# Nanobody design against an HTH LytTR-type domain-containing protein

Target sequence: MMSVALDARNRYEDLDIKKDVIFFRLGAPGLVCFHGTNYNIRKRMTGEQIQELIHDASFFKVGSDCYVNIGRIADIENDRLYFGEKGPESKSLPVSKRNQQTLRSLISSAR

Starting nanobody: EVQLVESGGGLVQPGGSLTLSCAASGFTISTYLLAWYRQAPGKKRELVAFIESEGVAKYMDSVKGRFTISRDNAKNSVYLQMNSLRAEDTAVYYCAALRPDAPSFSWGQGTLVTVSS

A model of the two together, with the target as the first chain:
């Protein structure tokens, strides 16, 4: 159940995957779990829609089923990706050293 | 010496097509991430597309469905097929290559694409 703010004047706005999502995971066939800073949304998607996500340059594969939004990476530290403030409830992802170098290069070369 | 040389730029009408090529020398591209960036006059350089060593191609929204990046490891080359060109695609296009352990891309000199009536 969601807060009262979603029921009236603060009606649900369409999720802007490239703006709001920090990473997504592929789950059961056709199921994608999108992670925002403080929410998760599971959405059923067609194979074609999933291929569009996988082929979107905003997302980079960092695990067997995990894709990070390059534009939302705030820091890379201690072999982890961070997406904002660091706290006990903050989301972070493990990242290999190889992937760290690639991500740093992609981020720094877009100016 | 590591070199990337772009070619195929030119003047084209809106709706037209061009194929950009980038020949690599001094290294073998097979394990590299390859990218195309572009820089319009007075604008910041922006990513257009990249293709990973495993062949997974990725595109920015501005070019999805119109541009195709590909690699040919046998010819040590990367390509950008540009279709349905628009005035806003006018830019110098740069080929870039990244070894997974490298601190930064190696860059080509750029090739100019002008989309104008």
């Amino acid at each position: 159940m969601m807060s009262v703010a979603l029921d009236a004047r603060n009606r649900y706005e369409d999720l802007d995957i490239k703006k709001d999502v920090i990473f997504f995971r592929l789950g059961a066939p056709g199921l994608v779990c999108f992670h925002g800073t403080n929410y998760n949304i599971r959405k059923r998607m067609t194979g074609e829609q999933i291929q569009e996500l996988i082929h979107d340059a905003s997302f980079f594969k960092v695990g067997s089923d995990c894709y990070v939004n390059i534009g939302r990476i705030a820091d890379i530290e201690n072999d982890r990706l961070y997406f904002g403030e660091k706290g006990p409830e903050s989301k972070s992802l493990p990242v290999s050293k190889r992937n760290q170098q690639t991500l740093r290069s992609l981020i720094s070369s877009a100016r | 010496e590591v070199q990337l040389v772009e070619s195929g730029g030119g003047l084209v009408q809106p709706g037209g097509s061009l194929t950009l090529s980038c020949a690599a020398s001094g290294f073998t591209i097979s394990t590299y991430l390859l990218a195309w960036y572009r820089q319009a006059p007075g604008k910041k350089r922006e990513l257009v597309a990249f293709i990973e060593s495993e062949g997974v191609a990725k595109y920015m929204d501005s070019v999805k469905g119109r541009f195709t990046i590909s690699r040919d490891n046998a010819k040590n080359s990367v390509y950008l097929q540009m279709n349905s060109l628009r005035a806003e695609d006018t830019a110098v296009y740069y080929c870039a290559a990244l070894r997974p352990d490298a601190p930064s891309f190696s860059w080509g000199q750029g090739t100019l694409v002008t989309v104008s009536s």

The site on this LytTR-type protein has two parts. One runs from target Ile54 through a loop to Phe60, with Lys18 nearby, and meets the nanobody's CDR2 and adjoining framework. The other is a helix spanning target Arg98 to Ser109, which meets CDR3 and framework residues including Tyr37 and Arg45. Numbering is sequential along each chain and follows no antibody scheme.

All structures and binding effects here are computed, not measured. Each mutant is compared with its parent, the best design at that point.

## Pro100Thr

In CDR3, Pro100 rests against target Arg98. With threonine there, the complex is predicted to form far less readily. No reliable binding geometry emerges, so the cause is uncertain, but threonine may give up the ring's packing and rigidity without offering anything in return.

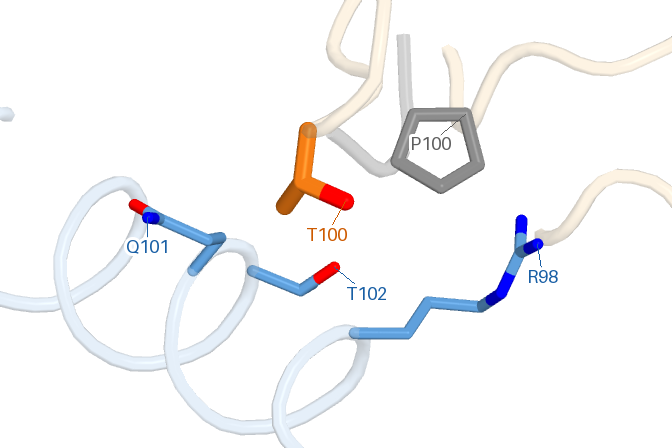
Pro100Thr overlaid on the parent's pose near target Arg98, Gln101 and Thr102, with the old side chain gray, the new one orange and target residues blue. Only one of the repeated predictions is pictured each time, with dashes for its possible hydrogen bonds; some don't hold up in repeat predictions, and the text doesn't count them.

## Val56Tyr

Val56 in CDR2 grazes target Ile54 and His55. Think of tyrosine here as a large downgrade to predicted binding. The mutant cannot be placed confidently on the target; perhaps the long, hydroxyl-tipped side chain is hard to accommodate.

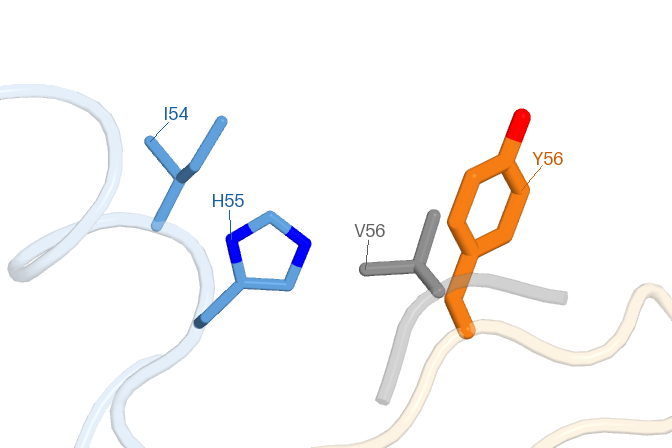
Val56Tyr beside target Ile54 and His55.

## Pro100Asp

This swap puts an acid in place of the CDR3 proline lying against target Arg98. Predicted affinity stands about level with the parent's, and the swap is not kept. Asp100 retains the contact and adds a salt bridge, while binder Pro103 loses its backbone hydrogen bond to target Ser105. Charge pairing plausibly repays the loss of proline, as threonine could not.

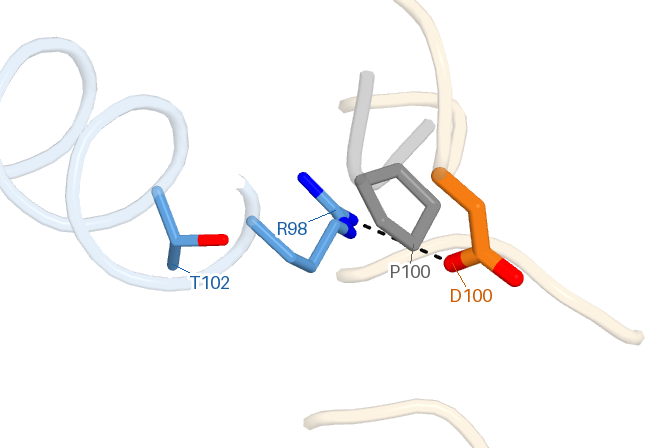
Pro100Asp with target Arg98 and Thr102.

## Lys58Ser

CDR2's Lys58 lies along target His55, Asp56 and Ala57 and hydrogen-bonds to the backbone of target Phe59. With serine, modelled binding moves upward, and this mutant becomes the parent. Ser58 keeps only the contacts with target His55 and Ala57, so new interactions do not explain the gain. A short side chain may avoid the cost of confining a flexible, charged lysine.

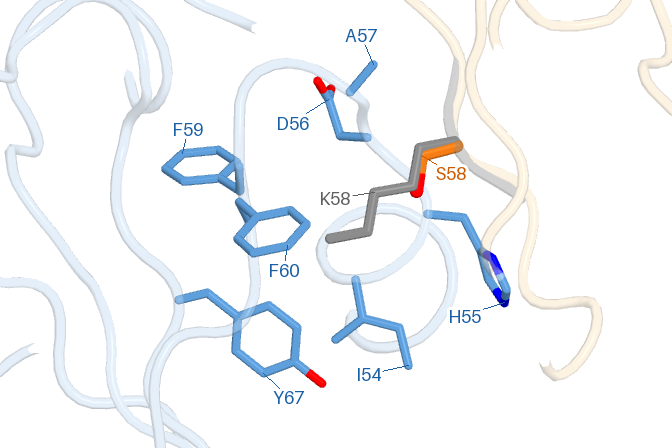
Lys58Ser among target residues including His55, Asp56, Ala57 and Phe59.

## Pro103Thr and Ser104Glu

Consider a pair of CDR3 swaps at target Ser105, which Pro103 hydrogen-bonds through its backbone and Ser104 only brushes. Together they hurt predicted binding. Thr103 and Glu104 reproduce the old contacts, leaving the loss unexplained and neither swap singled out.

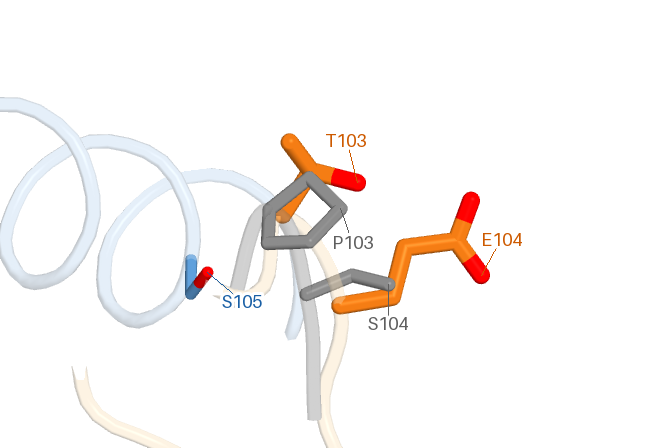
Pro103Thr and Ser104Glu beside target Ser105.

## Thr31Asp

Thr31 in CDR1 has no persistent contact with the target. Computed binding with aspartate is about the same, and the parent stays. Asp31 also stays clear, which probably explains the tolerance, although binder Arg45 loses a hydrogen bond to the backbone of target Ser109.

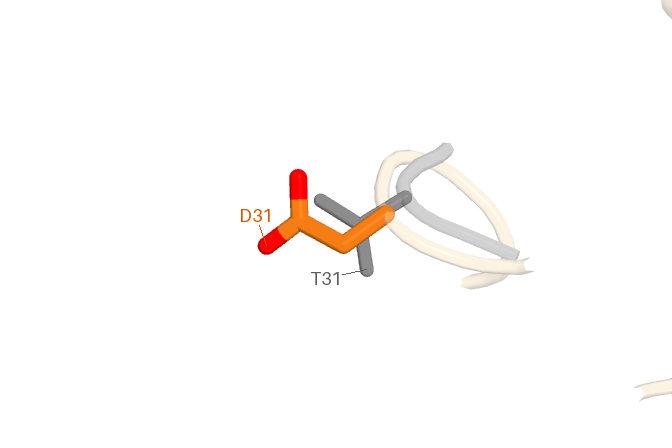
Thr31Asp, with no target residue near enough to draw.

## Leu33His and Ala57Ser

Binder Leu33, in CDR1, lightly contacts target Phe60 and Thr102, while the backbone of binder Ala57, in CDR2, bonds to target His55. After both swaps, the complex is expected to form much less readily. Ser57 keeps its bond, His33 meets target Thr102, and binder Glu54 pairs with target Arg98, but binder Phe50 and Met60 lose contact with target Ala57. A polar histidine may disturb this hydrophobic region, though its effect is not isolated.

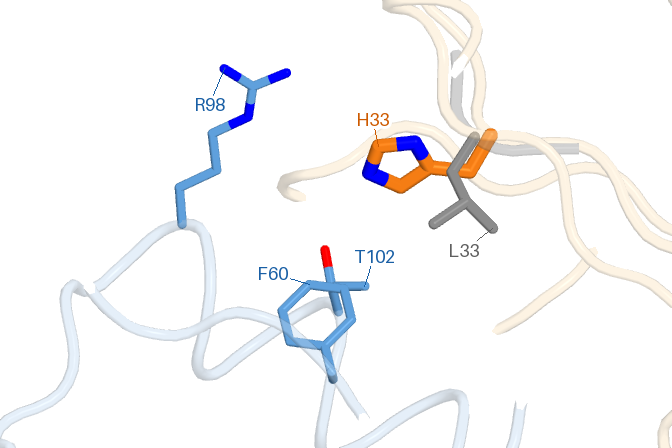
Leu33His with target Phe60, Arg98 and Thr102.

## Phe50Trp and Pro103Ser

CDR2's Phe50 sits against target Ala57, Phe60 and Leu106, and the backbone of CDR3's Pro103 bonds to target Ser105. These swaps amount to a severe downgrade in modelled binding. No dependable pose results. Tryptophan could crowd the hydrophobic patch, serine could loosen CDR3, or both.

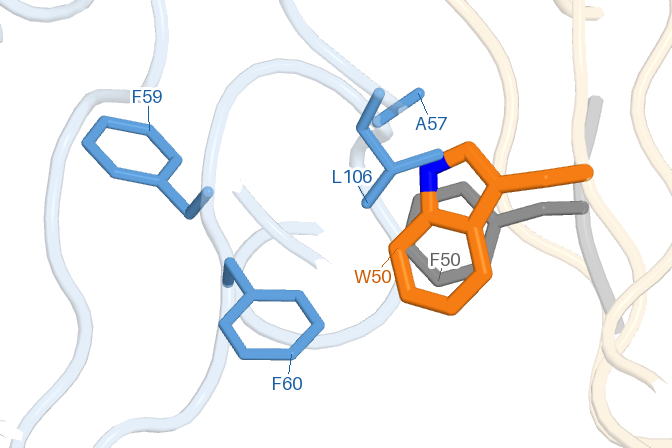
Phe50Trp with target Ala57, Phe59, Phe60 and Leu106.

## Phe105Leu

Phe105 in CDR3 covers target Ser105, Leu106 and Ser109. With leucine, predicted affinity falls below the parent's. Leu105 reaches only target Ser105, and binder Lys44 and Arg45 lose their contacts near the target's C-terminus. Reduced coverage of the helix may matter in this version of the loop, even though binder Leu98 picks up target Leu106.

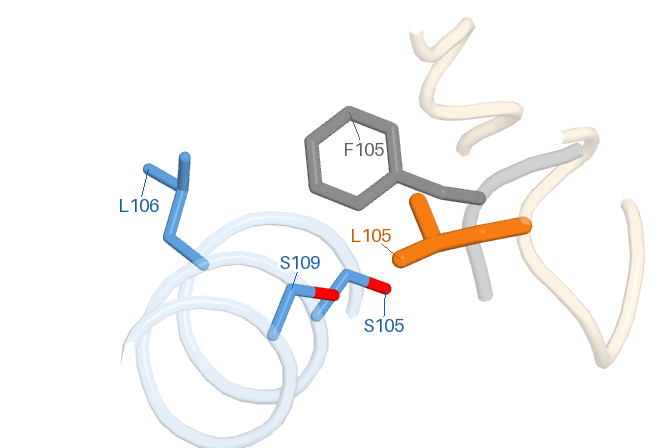
Phe105Leu facing target Ser105, Leu106 and Ser109.

## Ala57Asn and Tyr59Phe

Both CDR2 residues bond through their backbones, Ala57 to target His55 and Tyr59 to target His55 and Ala57. Modelled binding moves sharply downward with these swaps, and the mutant has no trustworthy placement. Side chains may influence how this backbone lines up, but neither swap can be blamed alone.

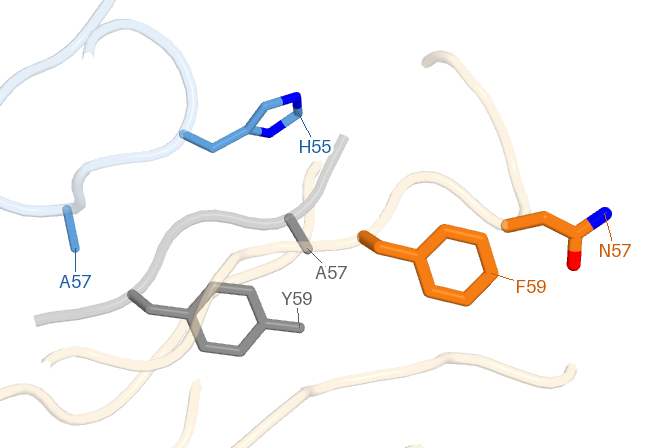
Ala57Asn and Tyr59Phe overlaid on the parent's pose, with target His55 and Ala57.

## Phe105Trp

Now take a larger ring where binder Phe105 meets target Ser105, Leu106 and Ser109. It hurts predicted binding. Trp105 lies against target Ser105 and Leu106 and hydrogen-bonds to target Ser109 and the Ser105 backbone, but binder Arg45 and Pro103 lose their hydrogen bonds. The indole may gain its contacts by displacing its neighbors.

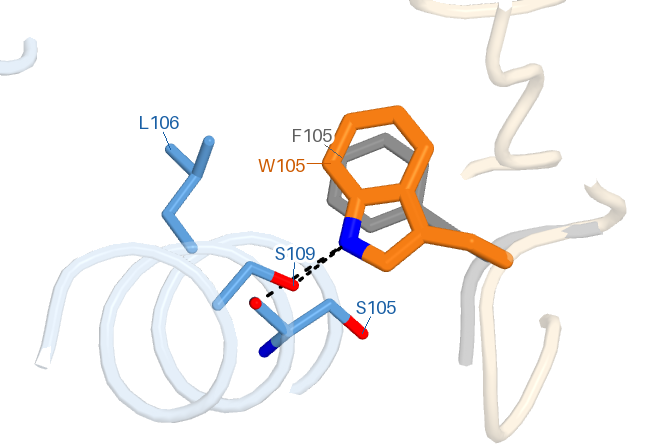
Phe105Trp facing target Ser105, Leu106 and Ser109.

## Leu98Phe and Ala102Ser

In CDR3, Leu98 contacts target Thr102 and Ser105, and Ala102 skims target Gln101. Computed binding after these swaps is weaker. Phe98 trades target Thr102 for Leu106, and Ser102 remains peripheral. Binder Asp101 gains a backbone bond to target Gln101, while binder Arg45 and Pro103 lose their bonds. Extra bulk against the helix is a possible, unisolated cause.

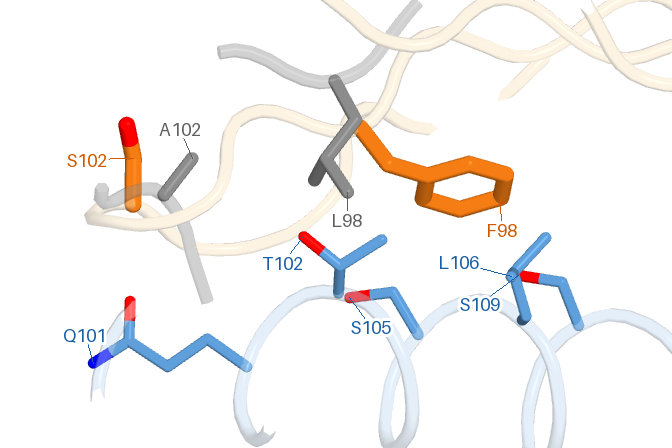
Leu98Phe and Ala102Ser with target Gln101, Thr102, Ser105, Leu106 and Ser109.

## Ser104Gly and Phe105Ile

Binder Ser104 grazes target Ser105, while binder Phe105 spans target Ser105, Leu106 and Ser109. With both swapped, the complex is predicted to form more readily, making this the new parent.

Gly104 stays marginal and Ile105 contacts only target Ser105. Binder Tyr37 gains a hydrogen bond to target Ser109, and binder Leu98 shifts from target Thr102 to Leu106. Binder Arg45 loses its bonds here too, so they appear dispensable. Since leucine at 105 fared worse, glycine's flexibility, isoleucine's branching or their combination may help the loop settle.

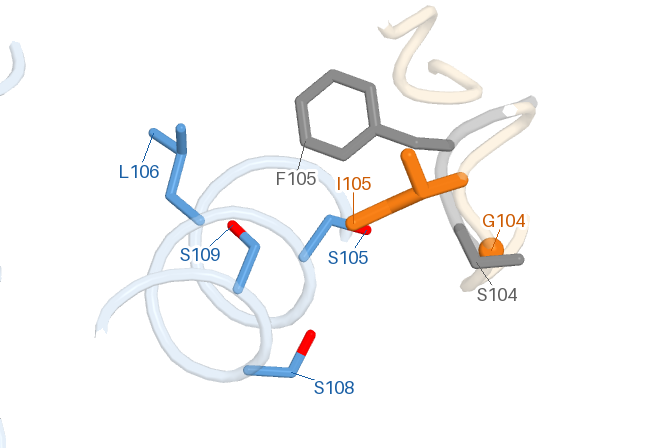
Ser104Gly and Phe105Ile with target Ser105, Leu106, Ser108 and Ser109.

## Pro103Thr and Gly104Pro

In this parent's CDR3, Pro103 just reaches target Gln101, and Gly104 just reaches target Ser105. Count these swaps as a major downgrade to expected binding. Neither new residue holds a lasting contact, though binder Ala102 now meets target Gln101. Proline at 104 may forbid a backbone shape that glycine allows, but threonine could contribute.

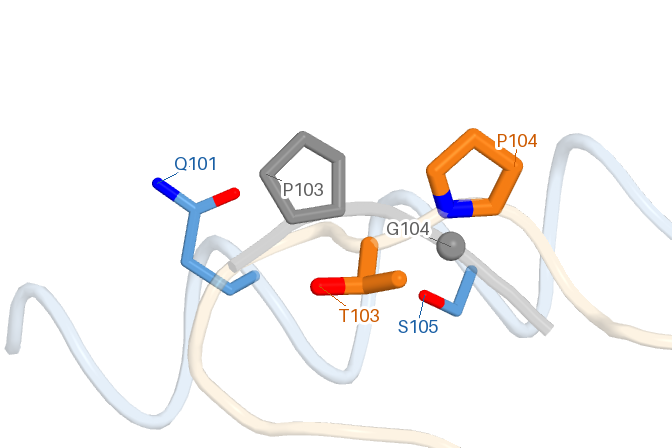
Pro103Thr and Gly104Pro near target Gln101 and Ser105.

## Pro103Ala

Here binder Pro103, lightly touching target Gln101, changes alone. Predicted affinity is roughly level with that of the parent, which is retained. Ala103 makes a backbone hydrogen bond to target Gln101, and the proline ring seems unnecessary here.

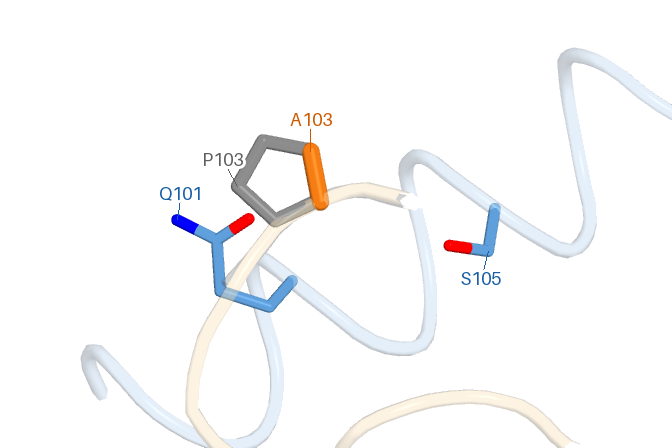
Pro103Ala near target Gln101 and Ser105.

## Tyr59Glu and Gly104Tyr

Binder Tyr59 pairs backbones with target His55 and Ala57, and binder Gly104 brushes target Ser105. Modelled binding moves far downward after these swaps, with no convincing pose. Glutamate might be repelled by target Asp56, or tyrosine might not fit the CDR3 turn.

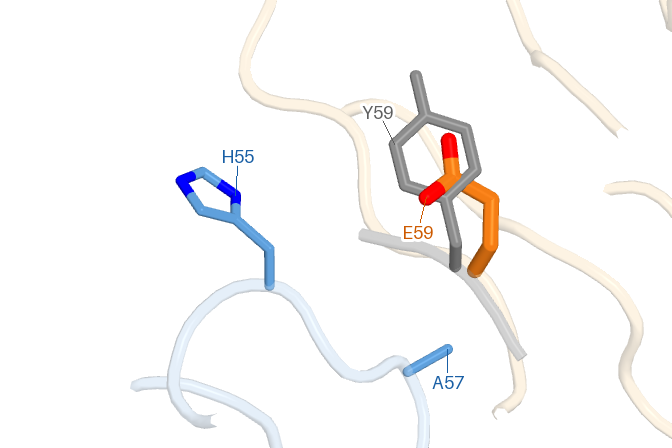
Tyr59Glu beside target His55 and Ala57.

## Tyr59Thr and Pro103His

Consider next the same backbone-paired Tyr59, swapped along with binder Pro103 at the edge of target Gln101. The combination hurts computed binding. Thr59 preserves the backbone bonds and His103 grazes target Ser105. However, binder Lys64 loses its salt bridge to target Asp56, and binder Tyr37 its bond to target Ser109. The tyrosine side chain may help position the nearby framework, though this pair cannot establish that.

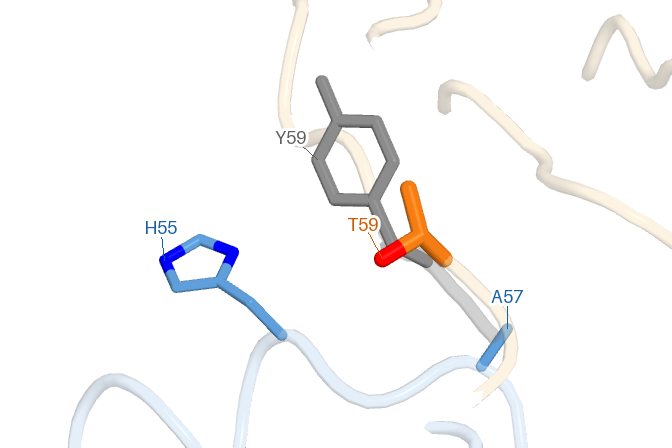
Tyr59Thr beside target His55 and Ala57.

## Ser53Asp and Val56Phe

In CDR2, Ser53 makes only glancing contact with target Arg98, as Val56 does with target His55. Predicted binding after these swaps is stronger, and both are kept. Asp53 forms a salt bridge with target Arg98, and Phe56 lies against target Ile54 and His55. Binder Pro103 and Gly104 engage the helix more closely, while binder Met60 and Trp107 lose contacts.

Charge pairing and hydrophobic burial could each contribute. The contrast with Val56Tyr might reflect tyrosine's hydroxyl, but that mutant also had a different parent and lacked Asp53.

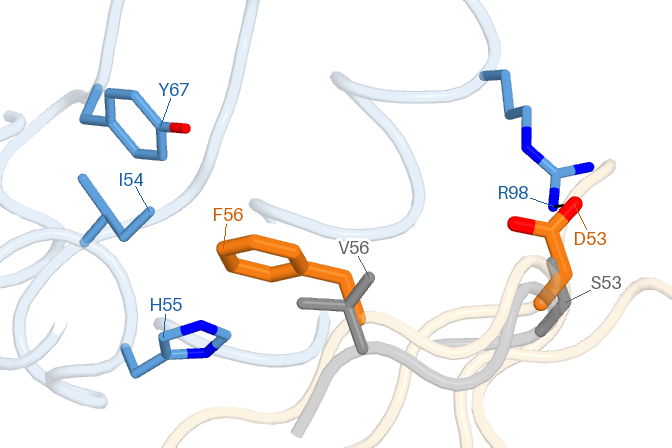
Ser53Asp and Val56Phe with target Ile54, His55, Tyr67 and Arg98.

## The final design and what the target wants

The best design combines Ser53Asp, Val56Phe, Lys58Ser, Ser104Gly and Phe105Ile. Its predicted binding is far better than the starting nanobody's, and its interface is modelled with confidence.

Final sequence: EVQLVESGGGLVQPGGSLTLSCAASGFTISTYLLAWYRQAPGKKRELVAFIEDEGFASYMDSVKGRFTISRDNAKNSVYLQMNSLRAEDTAVYYCAALRPDAPGISWGQGTLVTVSS

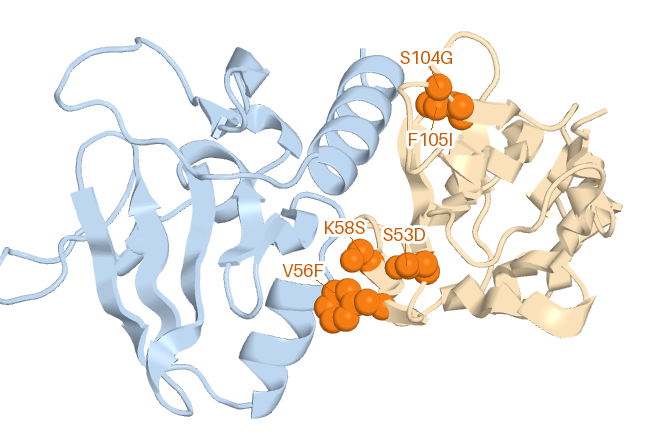
The final complex, with the target pale blue, the binder pale orange and side chains that differ from the start as orange spheres.

At the target's loop, the predictions favor backbone hydrogen bonds from binder Ala57 and Tyr59, with a small serine between them, the only improvement isolated to one swap. Around these, they favor phenylalanine at binder 50 against target Ala57 and Phe60, and phenylalanine at 56 combined with an acid at 53 facing target Arg98. Framework Asp61 and Lys64 supply salt bridges to target Lys18 and Asp56, though neither was varied.

Along the helix, the predictions favor aliphatic Leu98 and the Gly104–Ile105 pair in CDR3, with binder Tyr37 bonding to target Ser109. Binder position 100 accepts proline or aspartate, and 103 proline or alanine.

In the parents tested, the predictions disfavor threonine at binder 100, tyrosine at 56, and leucine or tryptophan at 105. Paired swaps also suggest caution about replacing binder Tyr59 or Leu33, enlarging Phe50 or Leu98, or putting proline or a large side chain at 104.